Nanobody design against a RelE/ParE family toxin

The target is a RelE/ParE family toxin of a type II toxin-antitoxin system from a Planctomycetaceae bacterium. The sequence used may be one domain of the protein.

Target sequence: MNVEFHHEATAEVRAAVAFYEAEQVGVGRDLWDEIQATLQRTELNPDGPERVRPKLHRASVRRFPYSVIYGIRGDALWVVAVAHHSRREGYWQSRV

Starting binder, a 112-residue nanobody (VHH): EVQLVESGGGLVQAGGSLRLSCVASGITISDDNMAWYRQPPGNERDWVATITDVNTFYADSVKGRFTVSRDNAKNTLYLQMNSLEPEDTATYYCWDTDNNIWGQGTLVTVSS

This is the structural model for those sequences.
Amino acid sequence: MNVEFHHEATAEVRAAVAFYEAEQVGVGRDLWDEIQATLQRTELNPDGPERVRPKLHRASVRRFPYSVIYGIRGDALWVVAVAHHSRREGYWQSRV
Amino acid sequence: EVQLVESGGGLVQAGGSLRLSCVASGITISDDNMAWYRQPPGNERDWVATITDVNTFYADSVKGRFTVSRDNAKNTLYLQMNSLEPEDTATYYCWDTDNNIWGQGTLVTVSS
């Protein structure tokens, strides 16, 4: 299964990784690794994580206060957002 | 039945303290990412704090005043709130992010 990112979700990952790397060298890479692990778990069980819309789910990122908002588009896992817990619920709705 | 039940809310004077509890039943929360949110009257639900297995995280507005913790033996999440301000008035909710369970909330009113 291919993983595809909405361009705003890519921007969110890049900003989050840069933020944590600036706090401490290597922690941005740890965040990236935890996001990748979340996507791998989600590919194995795409219907397990919380449904936030009929076709969208939310999966927790370990160690960090982030969630991955995703759906299935064709045979791809489509990442709509990588959302910090401080963001308003559903702020990503315009991306679908 | 799986439930999260918040308690410890009430009326308190500005500058005061409260400790909120969130007791889980039907699930074990010891390894879960858990969070506190609050909903001020007439407003959207705001993030307050997150606890993971290794770290805690806080909204800027509560940093230094609030402390999130948990007691795995009691299957309970806590929020210690110090130096309370009228702007902290809200219904406080706990959330198990891994199992997607929300509590029903506990009201905190901070009078000036």

The site on the target combines strand residues (R58, S60, Y66, S67, H84), loop residues (E50, V61 to P65, H85, S86, R88) and the helix residue Y20. Numbering runs sequentially along each chain and follows no antibody scheme.

All structures and binding effects described here are computed, not measured. Each candidate is a mutation of the incumbent, the best design up to that point, and is compared with it.

1. N100->D, computed against the incumbent, is flat for binding. The binder's N100, in CDR3, lies against target E50 and hydrogen bonds to it. Aspartate gains a salt bridge to target R58 but trades the hydrogen bond for a like charge beside E50. These effects plausibly cancel, and N100 stays.

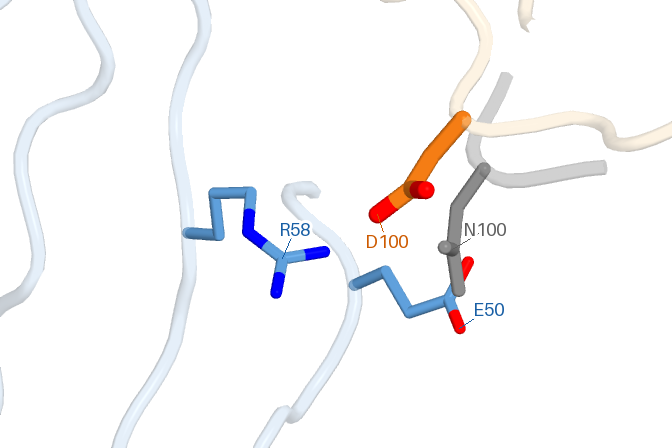
N100->D with target E50 and R58, showing the old side chain in gray, the new one in orange and target residues in blue. The close-ups each come from a single predicted structure, whose polar contacts are dashed; some don't hold up in repeat predictions, and the text doesn't count them.

2. For the N100->Q variant, we'd expect much weaker binding than the incumbent's. Glutamine keeps the amide that bonds to target E50 but carries it one carbon farther out, and no reliable bound arrangement emerges. Since the similarly sized aspartate is tolerated, length is the likely problem.

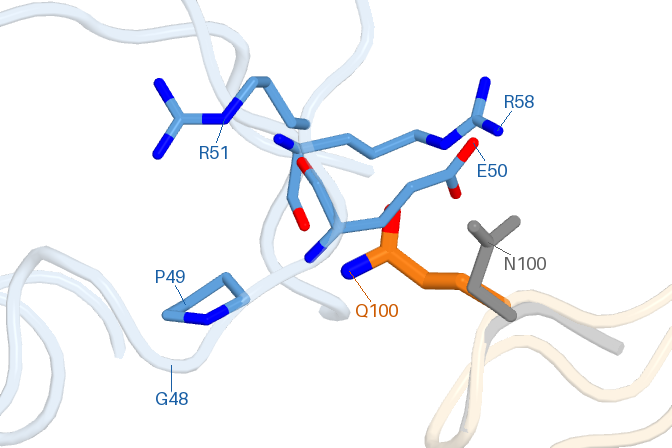
N100->Q laid onto the earlier design's pose, with target G48, P49, E50, R51 and R58.

3. T52->Y: predicted binding deteriorates sharply versus the incumbent. The binder's T52, in CDR2, rests against target R63. With tyrosine the nanobody cannot be placed with confidence, perhaps because a large ring does not fit where threonine sits so close to the target loop.

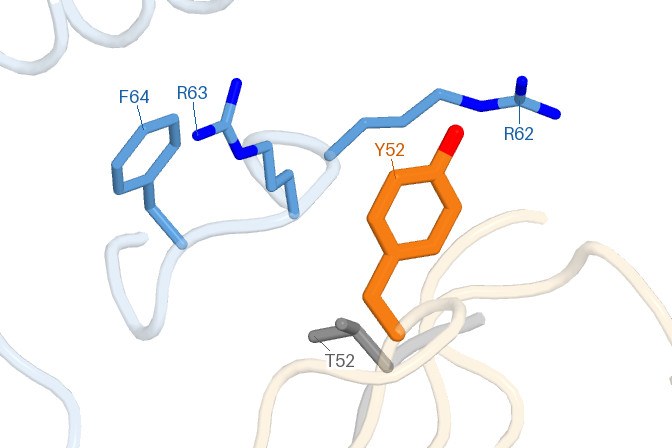
T52->Y with target R62, R63 and F64.

4. Computed against the incumbent, D53->I is positive for binding and is carried forward. Neither aspartate nor isoleucine at this CDR2 position touches the target consistently, so contacts do not explain the gain. An indirect effect on the shape of CDR2 is one possibility.

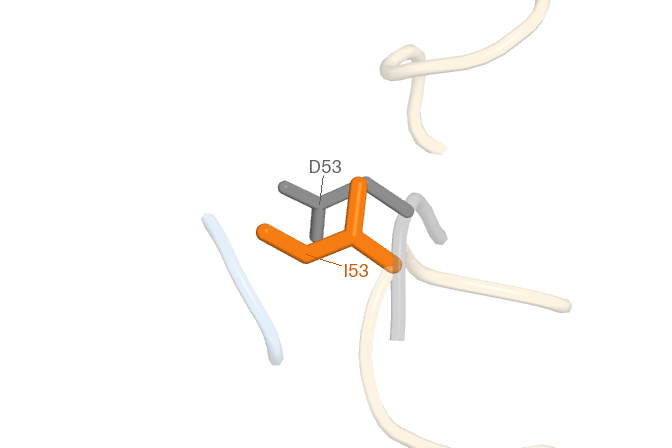
D53->I, with no target residue close enough to be drawn.

5. With D98->E, we'd expect stronger binding than the incumbent's, and this candidate takes its place. Both acids at this CDR3 position hydrogen bond to target S60. Glutamate's extra reach may make that bond more comfortable, but the contacts themselves show no difference.

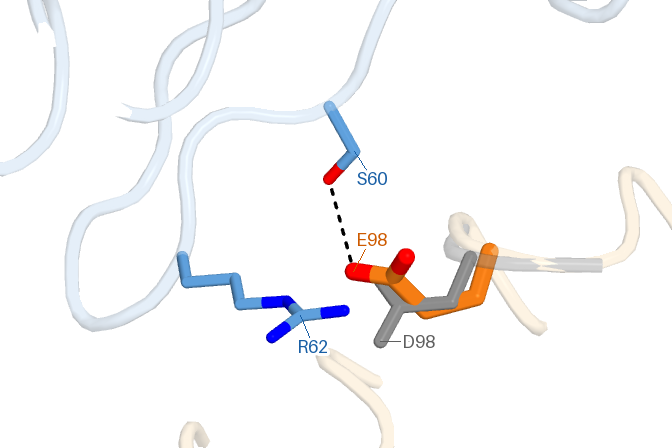
D98->E with target S60 and R62.

6. F57->I: modelled binding falls far below the incumbent's. The binder's F57, in CDR2, covers a hydrophobic patch formed by target Y20, F64 and P65. Isoleucine is also hydrophobic, yet gives no dependable model of the complex. The patch probably needs the breadth of a flat ring.

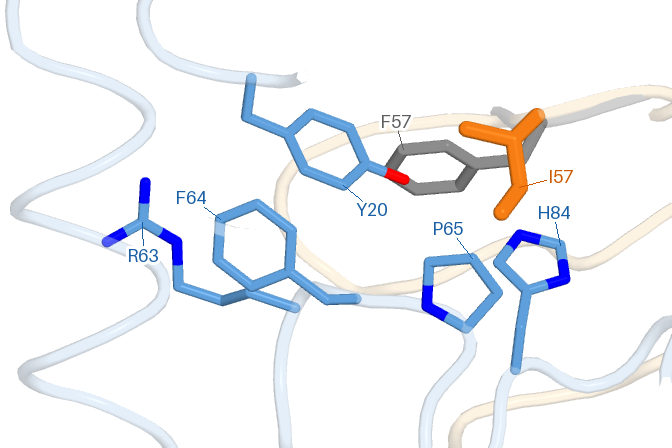
F57->I laid onto the earlier design's pose, with target Y20, R63, F64, P65 and H84.

7. E98->I computes as negative for binding relative to the incumbent. Isoleucine cannot make glutamate's hydrogen bond to target S60 and only grazes S60 and R62. The backbone of the binder's neighboring T97 also switches its hydrogen bond from target R58 to S60. The cost may come from this rearrangement, with little new packing to offset it.

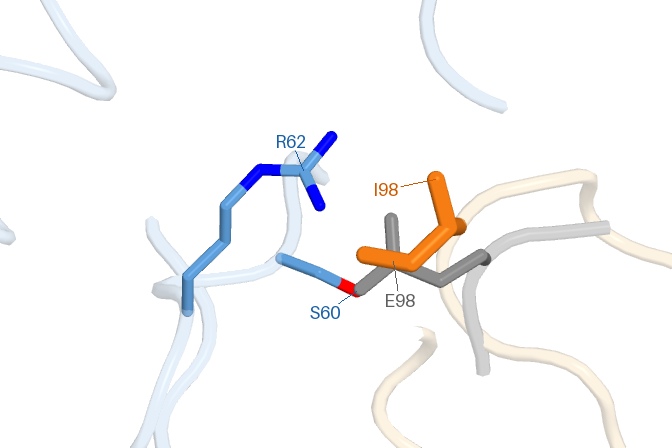
E98->I with target S60 and R62.

8. For T52->A, we'd expect binding to be much weaker than the incumbent's. In the incumbent, T52 hydrogen bonds to the backbone of target R63 and sits against R63 and F64. Alanine keeps only the packing on R63.

The rest of the interface shifts too. Binder N33 picks up contacts with target R62 and the R63 backbone, and binder E98 forms a salt bridge with R62. Meanwhile binder Y37 loses its bond to the H85 backbone, V54 leaves R63, and the T97 backbone releases R58. This suggests that T52 helps seat the whole nanobody.

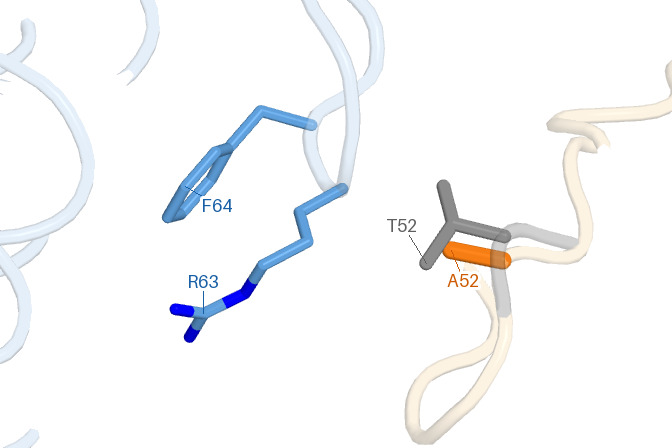
T52->A with target R63 and F64.

9. N33->T: predicted binding drops steeply from the incumbent's. The binder's N33, in CDR1, hydrogen bonds to the backbone of target V61 and F64. Threonine, shorter and branched, merely brushes R62 and R63, and the binder's T97 loses its backbone bond to target R58. A hydroxyl apparently cannot stand in for this amide.

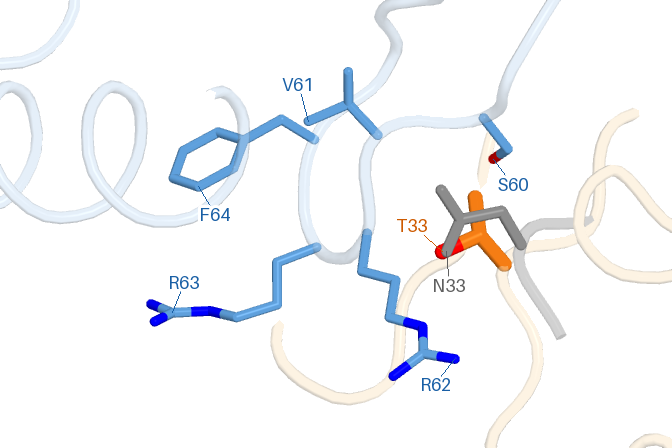
N33->T with target S60, V61, R62, R63 and F64.

10. Computed against the incumbent, E98->R is flat for binding, and E98 stays. Arginine gives up the hydrogen bond to target S60 and finds no lasting partner. That a charge reversal costs so little suggests that neither this bond nor the negative charge is essential.

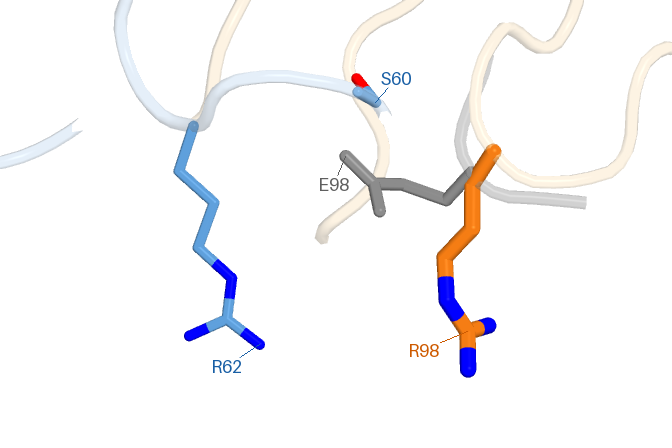
E98->R with target S60 and R62.

11. For the N100->R variant, we'd expect far weaker binding than the incumbent's. Arginine could in principle pair with target E50, which asparagine hydrogen bonds to, but no trustworthy pose is found. As with glutamine, the side chain may be too long, and it also brings positive charge near target R51 and R58.

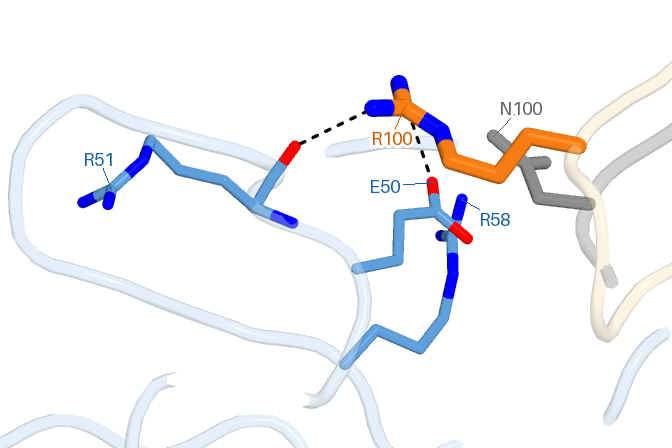
N100->R with target E50, R51 and R58.

12. T50->I: modelled binding worsens greatly versus the incumbent. The binder's T50, in CDR2, nestles against target P65 and H85 and hydrogen bonds to H85. Isoleucine removes the hydroxyl and adds bulk, and the binder's placement becomes uncertain. Either change could be responsible.

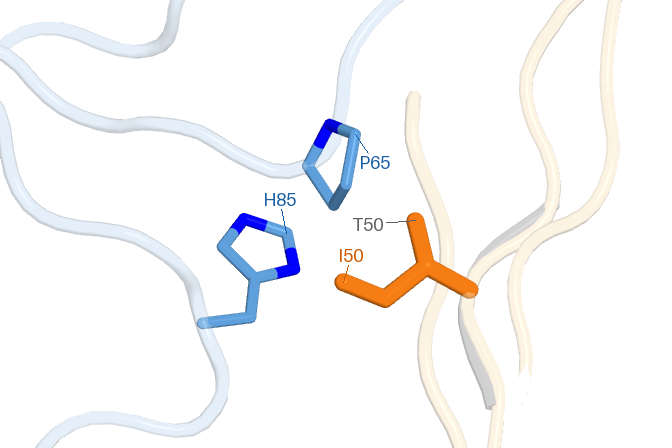
T50->I laid onto the earlier design's pose, with target P65 and H85.

13. N33->Q computes as strongly negative for binding against the incumbent. The amide survives on a longer side chain, but no convincing complex results. Together with the threonine result, this implies that bonding to the backbone of target V61 and F64 needs both asparagine's chemistry and its reach.

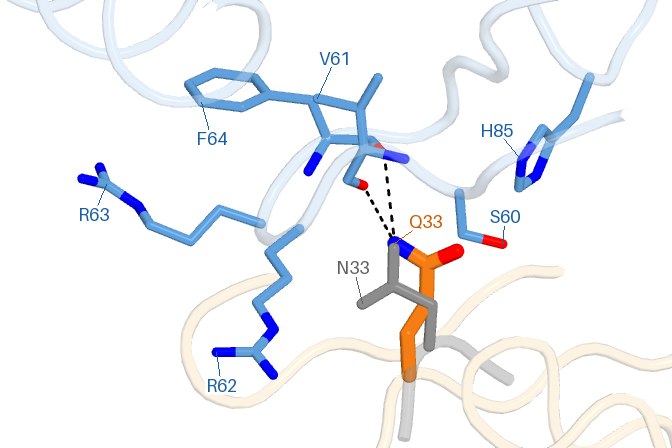
N33->Q with target S60, V61, R62, R63, F64 and H85.

14. With T97->R, we'd expect much weaker binding than the incumbent's. The binder's T97, in CDR3, hydrogen bonds to target S60 and, through its backbone, to R58. The arginine variant has no well-defined pose. A long, positive side chain is probably crowded here and repelled by R58.

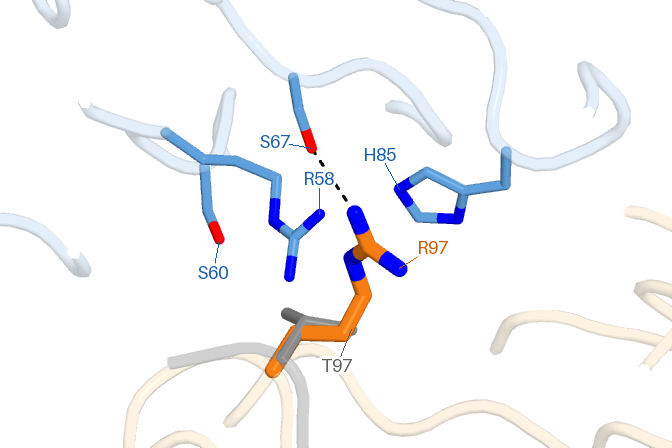
T97->R with target R58, S60, S67 and H85.

15. F57->E: predicted binding is far poorer than the incumbent's. Glutamate replaces the ring that covers target Y20, F64 and P65, and the complex cannot be modelled reliably. Burying a charge on that patch would be costly, and, like isoleucine, glutamate offers no aromatic face.

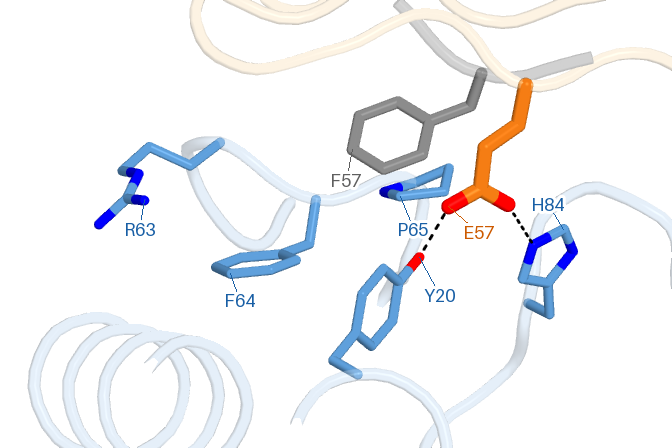
F57->E laid onto the earlier design's pose, with target Y20, R63, F64, P65 and H84.

16. Computed against the incumbent, V54->Y is negative for binding. Valine and tyrosine at this CDR2 position both lean on target R63, so the larger ring gains no new partner. The contacts give no clear reason for the decline.

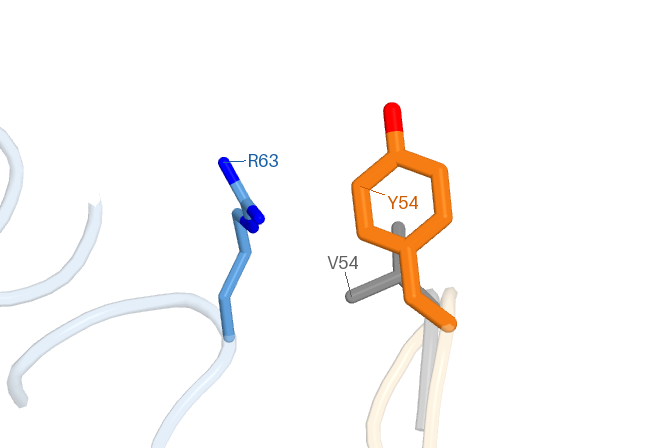
V54->Y with target R63.

17. For T52->I, we'd expect binding to be far weaker than the incumbent's. Isoleucine keeps threonine's branching but lacks the hydroxyl for bonding to the backbone of target R63, and the binding mode is left unresolved. With alanine and tyrosine also faring badly, the position seems to need a small side chain with a hydroxyl close in.

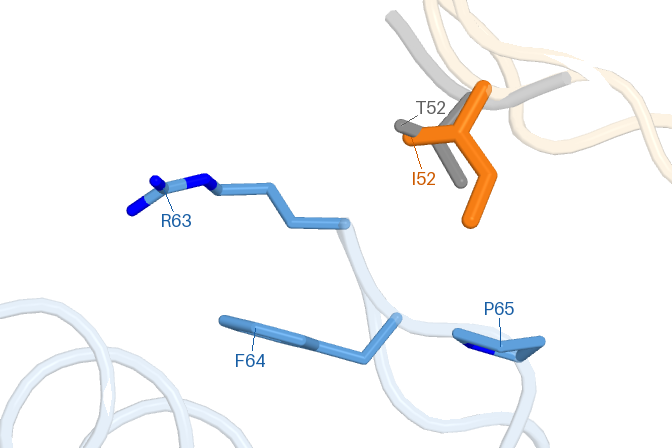
T52->I with target R63, F64 and P65.

18. E98->Y: predicted binding holds steady versus the incumbent, which is retained. Tyrosine exchanges the hydrogen bond to target S60 for packing against S60 and R62. Glutamate, arginine and tyrosine all do better here than aspartate or isoleucine, which hints that length matters more than charge.

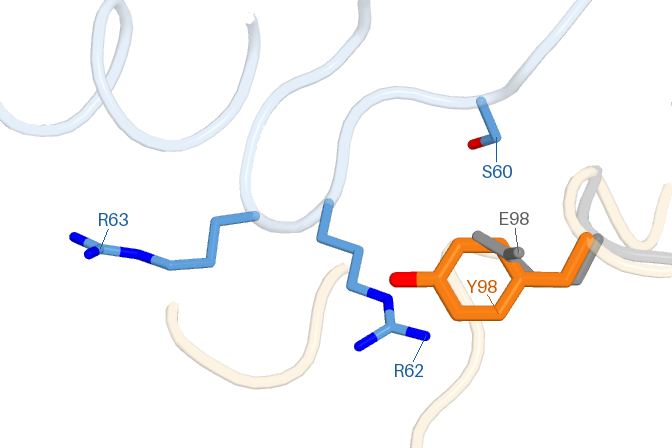
E98->Y with target S60, R62 and R63.

19. T97->D computes as strongly positive for binding against the incumbent and is carried forward. Aspartate preserves threonine's hydrogen bond to target S60 and its backbone bond to R58. It adds a salt bridge to R58, a backbone bond to S60, and both a hydrogen bond and packing with H85. The binder's W95 now also meets H85. A short acid appears to complement this basic, polar spot, consistent with arginine's poor showing.

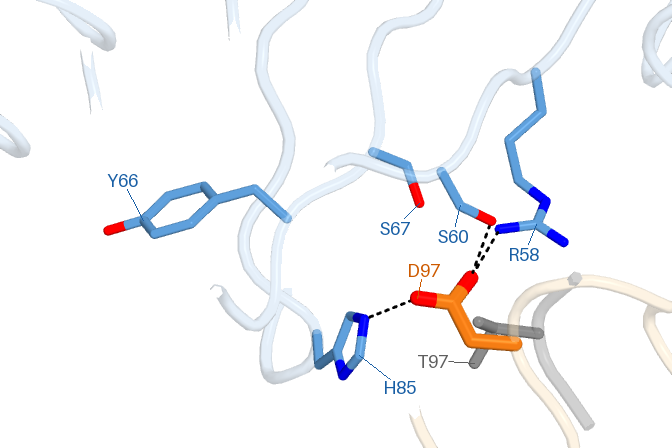
T97->D with target R58, S60, Y66, S67 and H85.

The best design overall carries D53->I/D98->E/T97->D. It is predicted to bind much better than the starting nanobody, and its interface is modelled with confidence.

Final sequence: EVQLVESGGGLVQAGGSLRLSCVASGITISDDNMAWYRQPPGNERDWVATITIVNTFYADSVKGRFTVSRDNAKNTLYLQMNSLEPEDTATYYCWDDENNIWGQGTLVTVSS

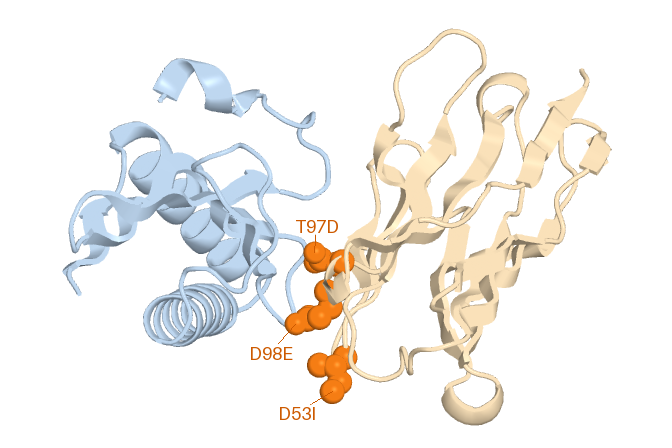
The final complex, with the target in pale blue, the binder in pale orange and side chains that differ from the start as orange spheres.

The predictions favor a binder that meets this target with short, precisely placed polar side chains and an aromatic ring. Aspartate at binder position 97 ties together target R58, S60 and H85. Binder N33 and T52 grip the backbone of the target's V61 to F64 loop, T50 bonds to H85, and F57 covers Y20, F64 and P65. Position 100, beside target E50, suits a short residue, either asparagine or aspartate.

Other binder contacts are present but never varied, so their importance is untested. W95 lies against target R58 and H85. In the framework, Y37 bonds to the H85 backbone, W47 covers H84 to S86, and E44 and D46 form salt bridges with R88.

The predictions are more forgiving at binder position 98, where glutamate, arginine and tyrosine perform alike before T97->D is added, and where the final E98 makes no consistent target contact. They prefer isoleucine to aspartate at 53 and valine to tyrosine at 54, for reasons the contacts leave open. They disfavor longer side chains at 33 and 100, arginine at 97, isoleucine at 98, replacing the amide at 33 or the threonines at 50 and 52, and removing the ring at 57.